Fitting a minibinder to hypoxia-inducible factor-proline dioxygenase

This site on hypoxia-inducible factor-proline dioxygenase poses a mixed chemical problem. A binder must satisfy the backbone hydrogen bonds of an exposed strand, cover the greasy side chains beside it, and accommodate charged and polar groups around the rim.

Target sequence: MVACYPGNGTGYVRHVDNPNGDGRCITCIYYLNKNWDSKLHGGILRIFPEGKSYVADVEPIFDRLLFFWSDRRNPHEVQPSYATRYAMTVWYFDAEERAEAKKKFRNLTDARKREAPLNED

Starting 93-residue minibinder: DDDDDDVEFDIDADNGSVRMRFDGDSFKAIMHKDGKIEIKNLDDGSEETVYAEIISFEDEDGEEPDIIIVDLRSINSKFILAIIIALLALFLL

Predicted structure:
């Protein structure tokens, strides 16, 4: 996924990528912003490791690759951006957790109406 | 015919290394606990070394990283996917 922040003072509120076991285990971000000066342009990714008072600030500079756990260990926010901010985000999945997430979705939504097995490829 | 269109890799957790194959080339990465990653293209002998910043929040022995940051400046583009795979292997080991 490529994210583009328009640079009008918007950011992303503090969140967790996978708070509820949707299968995502690792968040990988690749930053594309040349000549980024965080003092002028903002857009810092601030990570708040669970249970710690320390925060990790990551500047979204060109050619920077960032990996962190997608679950509740790493709540994070994007501070307001004052220039167009580009990032590529890729999530890596835990196959077992992803399979469990799919079972829960089927059971909660439609599984009761269809008792015959539907083979999904 | 098995063409080299796919990404293949094999992680050797005991030796902290990973072998990879993609785009017709074979790569080997050696991943050190201090964040040094040495990558060699086994077909042409070219090499890259990158240094990752590893941050571990849970304890001081740092066996499981929480955050890894690598700046890829001046890296040969053929090595970028190999670096990504090596960093994933390091993160998951």
């Amino acid at each position: 996924m490529v994210a583009c922040y328009p640079g009008n003072g918007t950011g992303y509120v503090r969140h967790v990528d996978n708070p509820n076991g949707d299968g995502r285990c690792i968040t990988c971000i690749y930053y594309l912003n040349k000549n980024w000066d965080s003092k002028l342009h903002g857009g810092i990714l601030r990570i708040f490791p669970e249970g710690k008072s320390y925060v990790a600030d990551v500047e979204p500079i060109f050619d920077r690759l960032l990996f962190f756990w997608s679950d509740r260990r790493n709540p994070h926010e994007v501070q307001p951006s004052y220039a167009t901010r580009y990032a590529m985000t890729v999530w890596y999945f835990d196959a077992e957790e992803r399979a469990e997430a799919k079972k829960k979705f089927r059971n909660l939504t439609d599984a009761r109406k269809r008792e015959a097995p539907l083979n999904e490829d | 015919d098995d063409d080299d269109d796919d990404v293949e890799f094999d992680i050797d957790a005991d030796n902290g290394s990973v072998r990879m194959r993609f785009d017709g080339d074979s790569f080997k990465a050696i991943m050190h606990k201090d964040g040094k990653i040495e990558i060699k293209n086994l077909d042409d002998g070219s090499e890259e070394t990158v240094y990752a910043e590893i941050i571990s929040f849970e304890d001081e022995d740092g066996e499981e990283p929480d955050i890894i940051i690598v700046d890829l400046r001046s890296i040969n583009s053929k090595f970028i996917l190999a670096i990504i795979i090596a960093l994933l292997a390091l993160f998951l080991l």

The binder's sixth strand initially pairs with the target's L65 and F67, while its helix lies over the target's I26, F67 and Y92. Nothing here is measured in a lab: all structures and outcomes are computed. Each variant is compared with the parent sequence, the best design up to that point, and mutations always refer to the binder.

1. Problem: What does R73W do in the loop after the binder's sixth strand? Solution: It is predicted to be neutral, and the parent sequence stays. Arginine and tryptophan both only graze the target's D63, so the swap from charged to aromatic has little to act on.

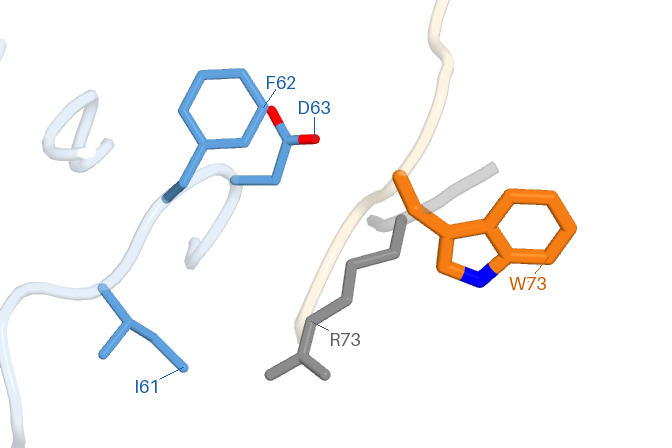
R73W near the target's I61, F62 and D63, with the old side chain gray, the new one orange and target residues blue. Throughout, dashed lines are the polar contacts of just the one model drawn; the description keeps to bonds found in a majority of the models.

2. Problem: How does F57K in the fifth strand fare with L72M in the loop? Solution: The pair is predicted to be harmless, but is not kept. Lysine retains the target's K52 while giving up P49 and Y54. Methionine preserves the backbone bond to the target's D63 and contact with L65, but leaves Y30. New contacts from the binder's I55 and D66 to the target's Y54 and K52 may compensate.

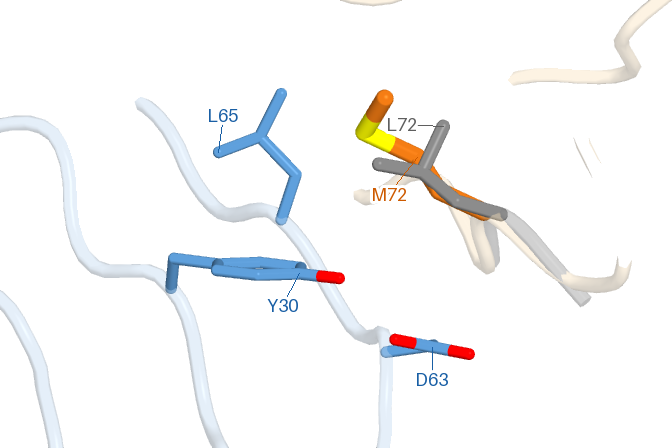
L72M with the target's Y30, D63 and L65.

3. Problem: What follows from F57Y together with I84F in the helix? Solution: The modelled interaction hardly changes, so the parent sequence stands. Tyrosine stays against the target's P49 and hydrogen-bonds to K52 and N74, but loses Y54. Phenylalanine reaches beyond the target's L65 to C28, F67 and V90. The wider coverage brings no net gain.

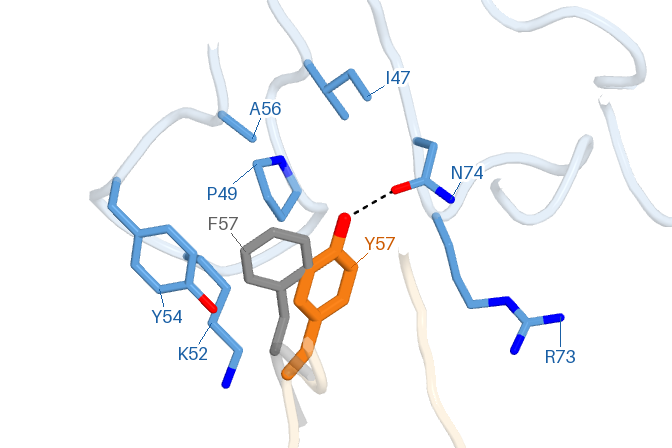
F57Y among the target's P49, K52, Y54 and N74.

4. Problem: What happens with R73Y in the loop and L88E in the helix? Solution: Together they are predicted to be neutral, and neither is retained. Tyrosine scarcely meets the target's D63. Glutamate still touches the target's I26 and Y92 but loses F67. The binder shifts, trading its salt bridge from E64 to the target's R73 for one from D66 to the target's K52. That rearrangement may explain why a charge is tolerated beside greasy residues.

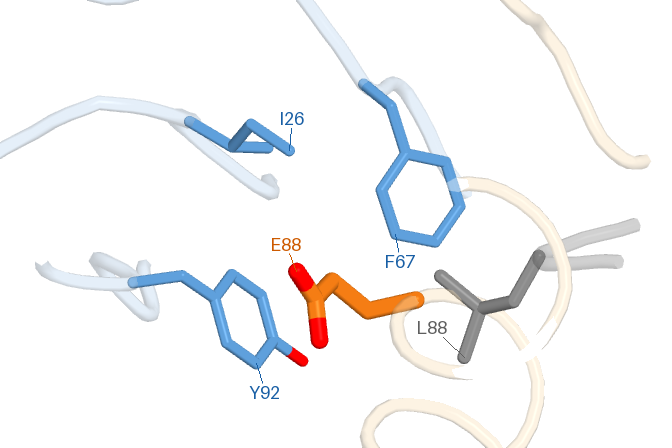
L88E with the target's I26, F67 and Y92.

5. Problem: What do D66N and I68A do in the sixth strand? Solution: The modelled interaction gets much stronger, and this becomes the parent sequence. Where aspartate only brushed the target, asparagine rests against its W69, pairs with that residue's backbone and hydrogen-bonds to N74. Alanine keeps the backbone bond to the target's F67. The binder's F57 moves from the target's P49 and Y54 toward R73, which loses its salt bridge. A neutral amide and a smaller neighbor plausibly let the strands pair more fully, though their shares cannot be separated.

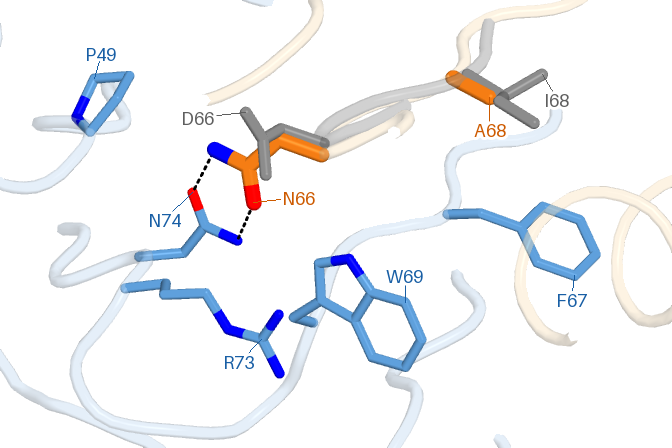
D66N and I68A beside the target's F67, W69, R73 and N74.

6. Problem: How do V70R and D71M fare farther along that strand? Solution: They are predicted to be severely deleterious and are dropped. In the parent sequence, valine touches the target's L65 and bonds to its backbone, while aspartate forms a salt bridge with R64. The variant cannot be placed reliably, so its contacts are unknown. Adding a positive charge and removing a negative one near an arginine is a plausible cause.

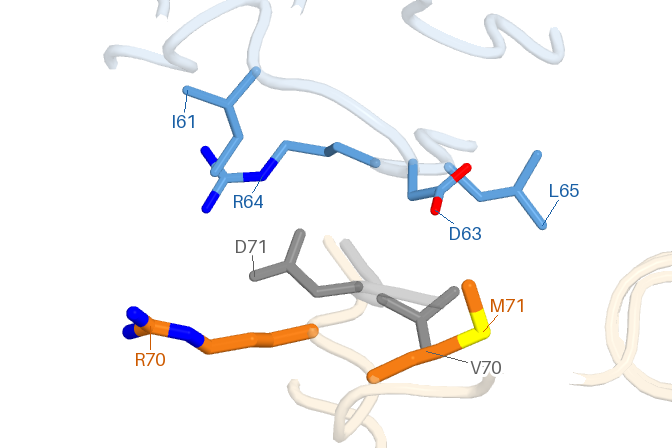
V70R and D71M laid onto the parent's pose, near the target's D63, R64 and L65.

7. Problem: What comes of combining F57L and I84A? Solution: The combination is predicted to be beneficial and gives the next parent sequence. Leucine keeps the target's R73 and adds K52, probably meeting the hydrocarbon stems of these charged residues. Alanine touches the target's F67, as isoleucine did. The binder's I69 and L88 lose the target's V58 and F67 respectively, so the contacts do not clearly explain the gain or assign it to either mutation.

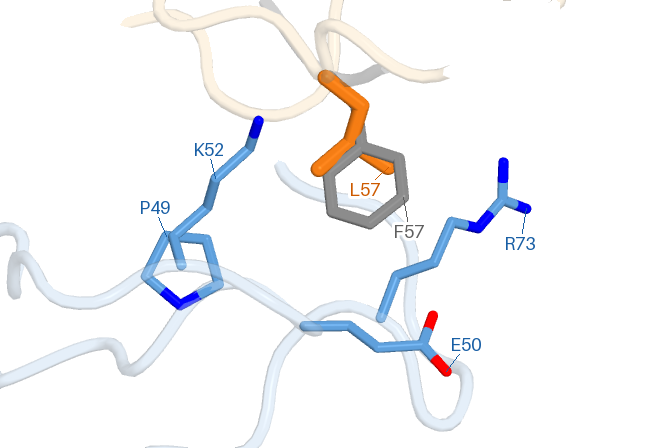
F57L with the target's P49, E50, K52 and R73.

8. Problem: What about E58T in the fifth strand with F91Y in the helix? Solution: The modelled interaction gets weaker, and both are discarded. Threonine makes a backbone hydrogen bond to the target's K52, where glutamate had no lasting partner. Tyrosine bonds to the backbone of the target's F67 but loses F68, and the binder's L92 leaves the target's I26. The hydroxyl may disturb a snug nonpolar fit, though E58T could also be responsible.

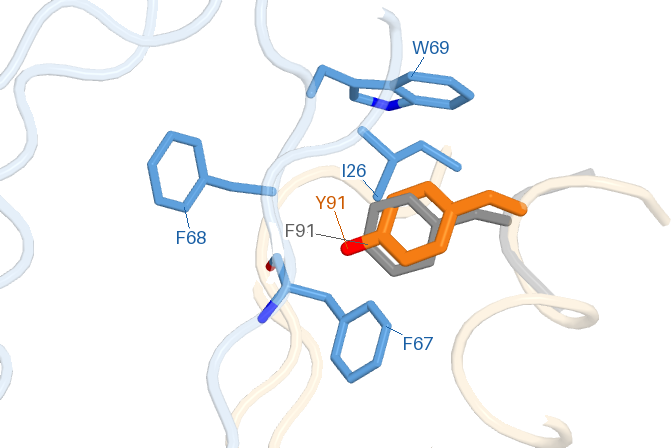
F91Y among the target's I26, F67, F68 and W69.

9. Problem: What is the effect of D71N in the sixth strand plus A84F in the helix? Solution: It is predicted to be very harmful, leaving the parent sequence in place. The salt bridge to the target's R64 becomes a hydrogen bond, and phenylalanine trades the target's F67 for C28, L65 and V90. The binder shifts, and its N66 loses backbone pairing with the target's W69. F84 was tolerated in variant 3, so the lost charge is suspect, but the ring may also fit this parent differently.

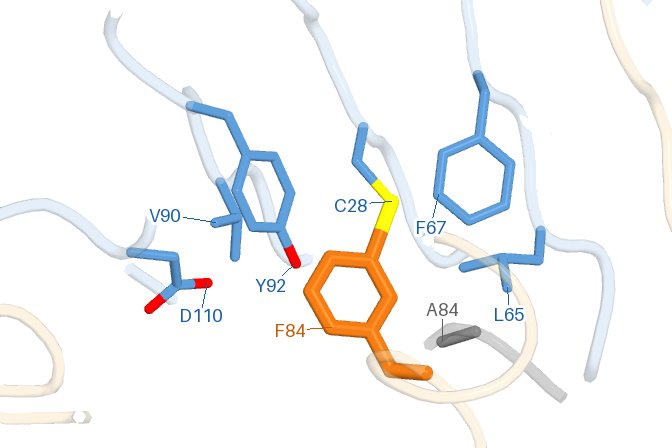
A84F with the target's C28, L65, F67 and V90.

10. Problem: What does A68S alone do to the sixth strand? Solution: The modelled interaction becomes far weaker, so alanine stays. Serine keeps the backbone bond to the target's F67 and also lies against that residue. However, the binder's N66 loses its backbone bond to the target's W69, and I55 and L57 lose the target's Y54 and R73. A hydroxyl beside an aromatic ring may be costly to bury, unsettling the neighboring contacts.

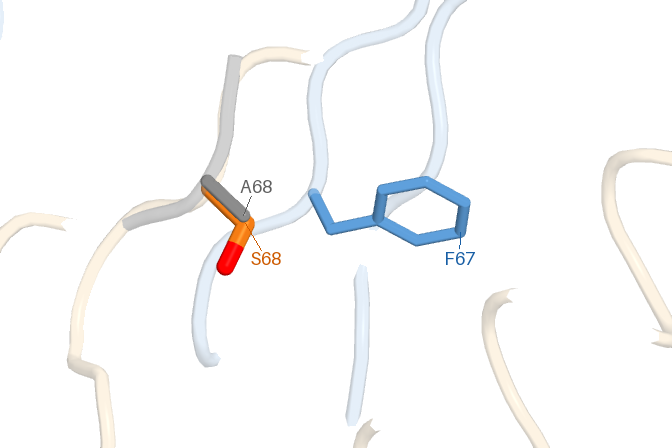
A68S next to the target's F67.

11. Problem: How does E58Y perform alongside the reversion N66D? Solution: This variant is predicted to be strongly deleterious and is set aside. Tyrosine finds the target's Y54 and A56. Aspartate abandons the target's W69 and N74 for a salt bridge with K52 and a hydrogen bond to Y54, and the binder shifts. This fits the idea that asparagine supports strand pairing, although E58Y prevents a clean test.

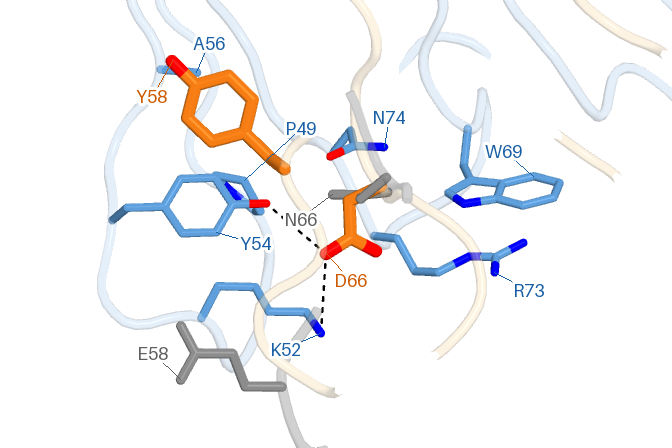
N66D and E58Y with the target's K52, Y54, A56, W69 and N74.

12. Problem: What does the isomeric swap L88I do in the helix? Solution: It is predicted to be helpful and joins the parent sequence. Leucine was touching only the target's Y92, whereas isoleucine also reaches I26, C28 and F67. The binder's A68 and L92 gain contact with the target's F67 and W69 respectively. Size and greasiness are unchanged, so branching nearer the backbone probably fits this patch better.

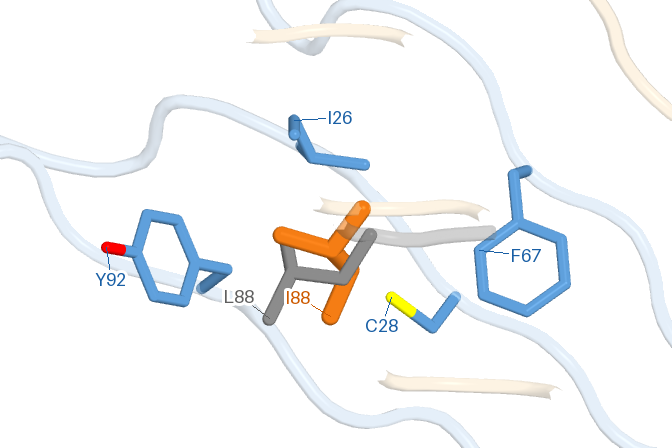
L88I among the target's I26, C28, F67 and Y92.

13. Problem: What does R73Y do by itself in this parent sequence? Solution: The modelled interaction weakens sharply, and arginine remains. Either side chain merely skims the target's D63, yet the binder shifts, with I55 losing the target's Y54 and L57 losing K52 and R73. Aromatics here were tolerated in variants 1 and 4, so the effect seems to depend on the surrounding sequence. Local contacts do not explain it.

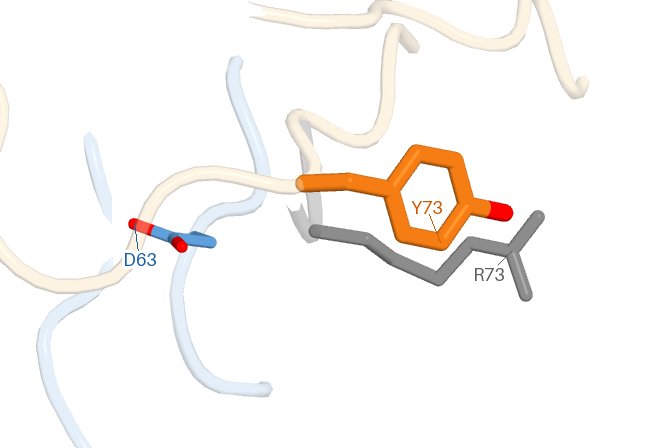
R73Y near the target's D63.

14. Problem: How does L72Q fare in the same loop? Solution: It is predicted to be harmful and is not adopted. Glutamine holds the backbone bond to the target's D63 but loses leucine's packing against D63 and L65. The binder's V70 also loses its packing against L65. Methionine kept the L65 contact in neutral variant 2, suggesting that this position prefers a nonpolar side chain.

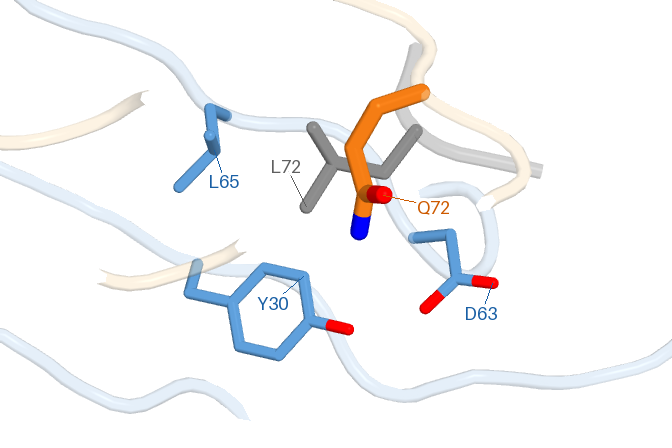
L72Q with the target's Y30, D63 and L65.

15. Problem: What results from L57I in the fifth strand and F91A in the helix? Solution: The modelled interaction is much weaker, so the parent sequence holds. Isoleucine keeps leucine's contacts with the target's K52 and R73. Alanine hardly reaches the target's I26 and W69, and loses F67 and F68 entirely. Removing the ring is the likelier cause, although it is not tested alone.

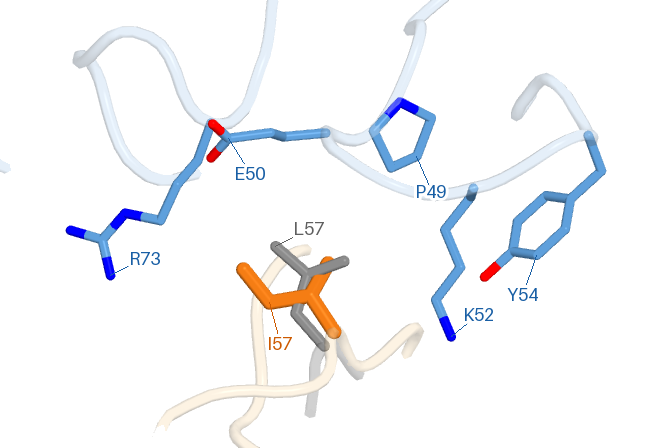
L57I with the target's P49, K52, Y54 and R73.

16. Problem: What does I83V do in the helix? Solution: It is predicted to be neutral and is not carried forward. Both side chains make only glancing contact with the target's L65, so losing one carbon probably uncovers little.

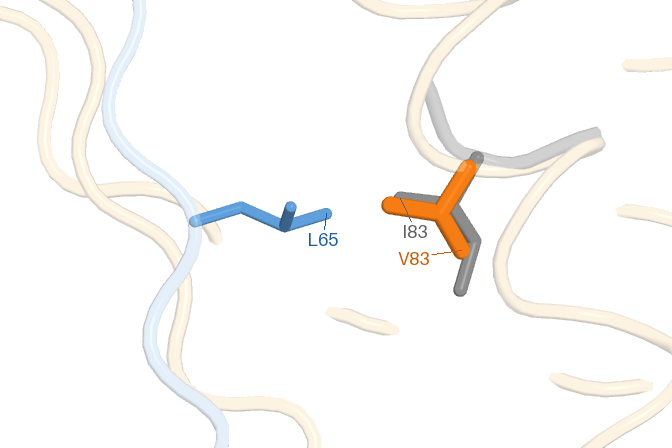
I83V near the target's L65.

The best design overall is variant 12, which carries F57L, D66N, I68A, I84A and L88I. Its modelled interface is confident, and its predicted interaction is far stronger than the starting design's.

Final sequence: DDDDDDVEFDIDADNGSVRMRFDGDSFKAIMHKDGKIEIKNLDDGSEETVYAEIISLEDEDGEEPNIAIVDLRSINSKFILAIAIALIALFLL

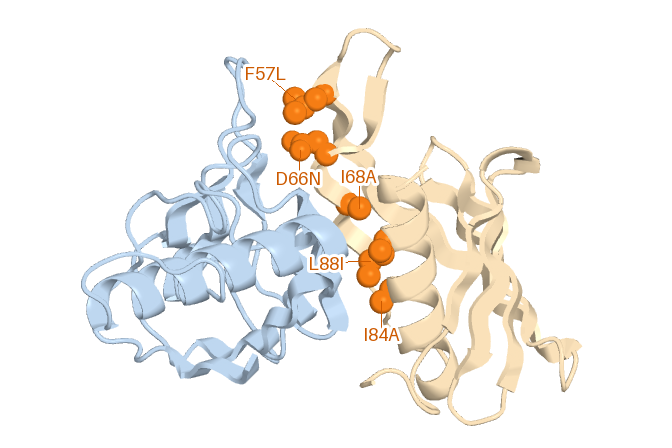
The final complex, with the target pale blue, the binder pale orange and side chains that differ from the start as orange spheres.

For this target, the predictions favor a binder strand paired along the target's D63, L65, F67 and W69. On that strand they favor a neutral amide at 66, a small nonpolar residue at 68, valine at 70 and an acid at 71 facing the target's R64. A nonpolar residue at 72 covers the target's L65, while leucine at 57 lies against the target's K52 and R73.

On the helix, they favor isoleucine at 88 and phenylalanine at 91 over the hydrophobic patch around the target's I26 and F67, with alanine sufficient at 84. In the later designs they disfavor serine at 68, glutamine at 72 and tyrosine at 73. Evidence from paired mutations also argues, less firmly, against aspartate at 66, removing the charge at 71, and shrinking or hydroxylating the ring at 91. New contacts appear to be a poor trade when they come at the cost of strand pairing.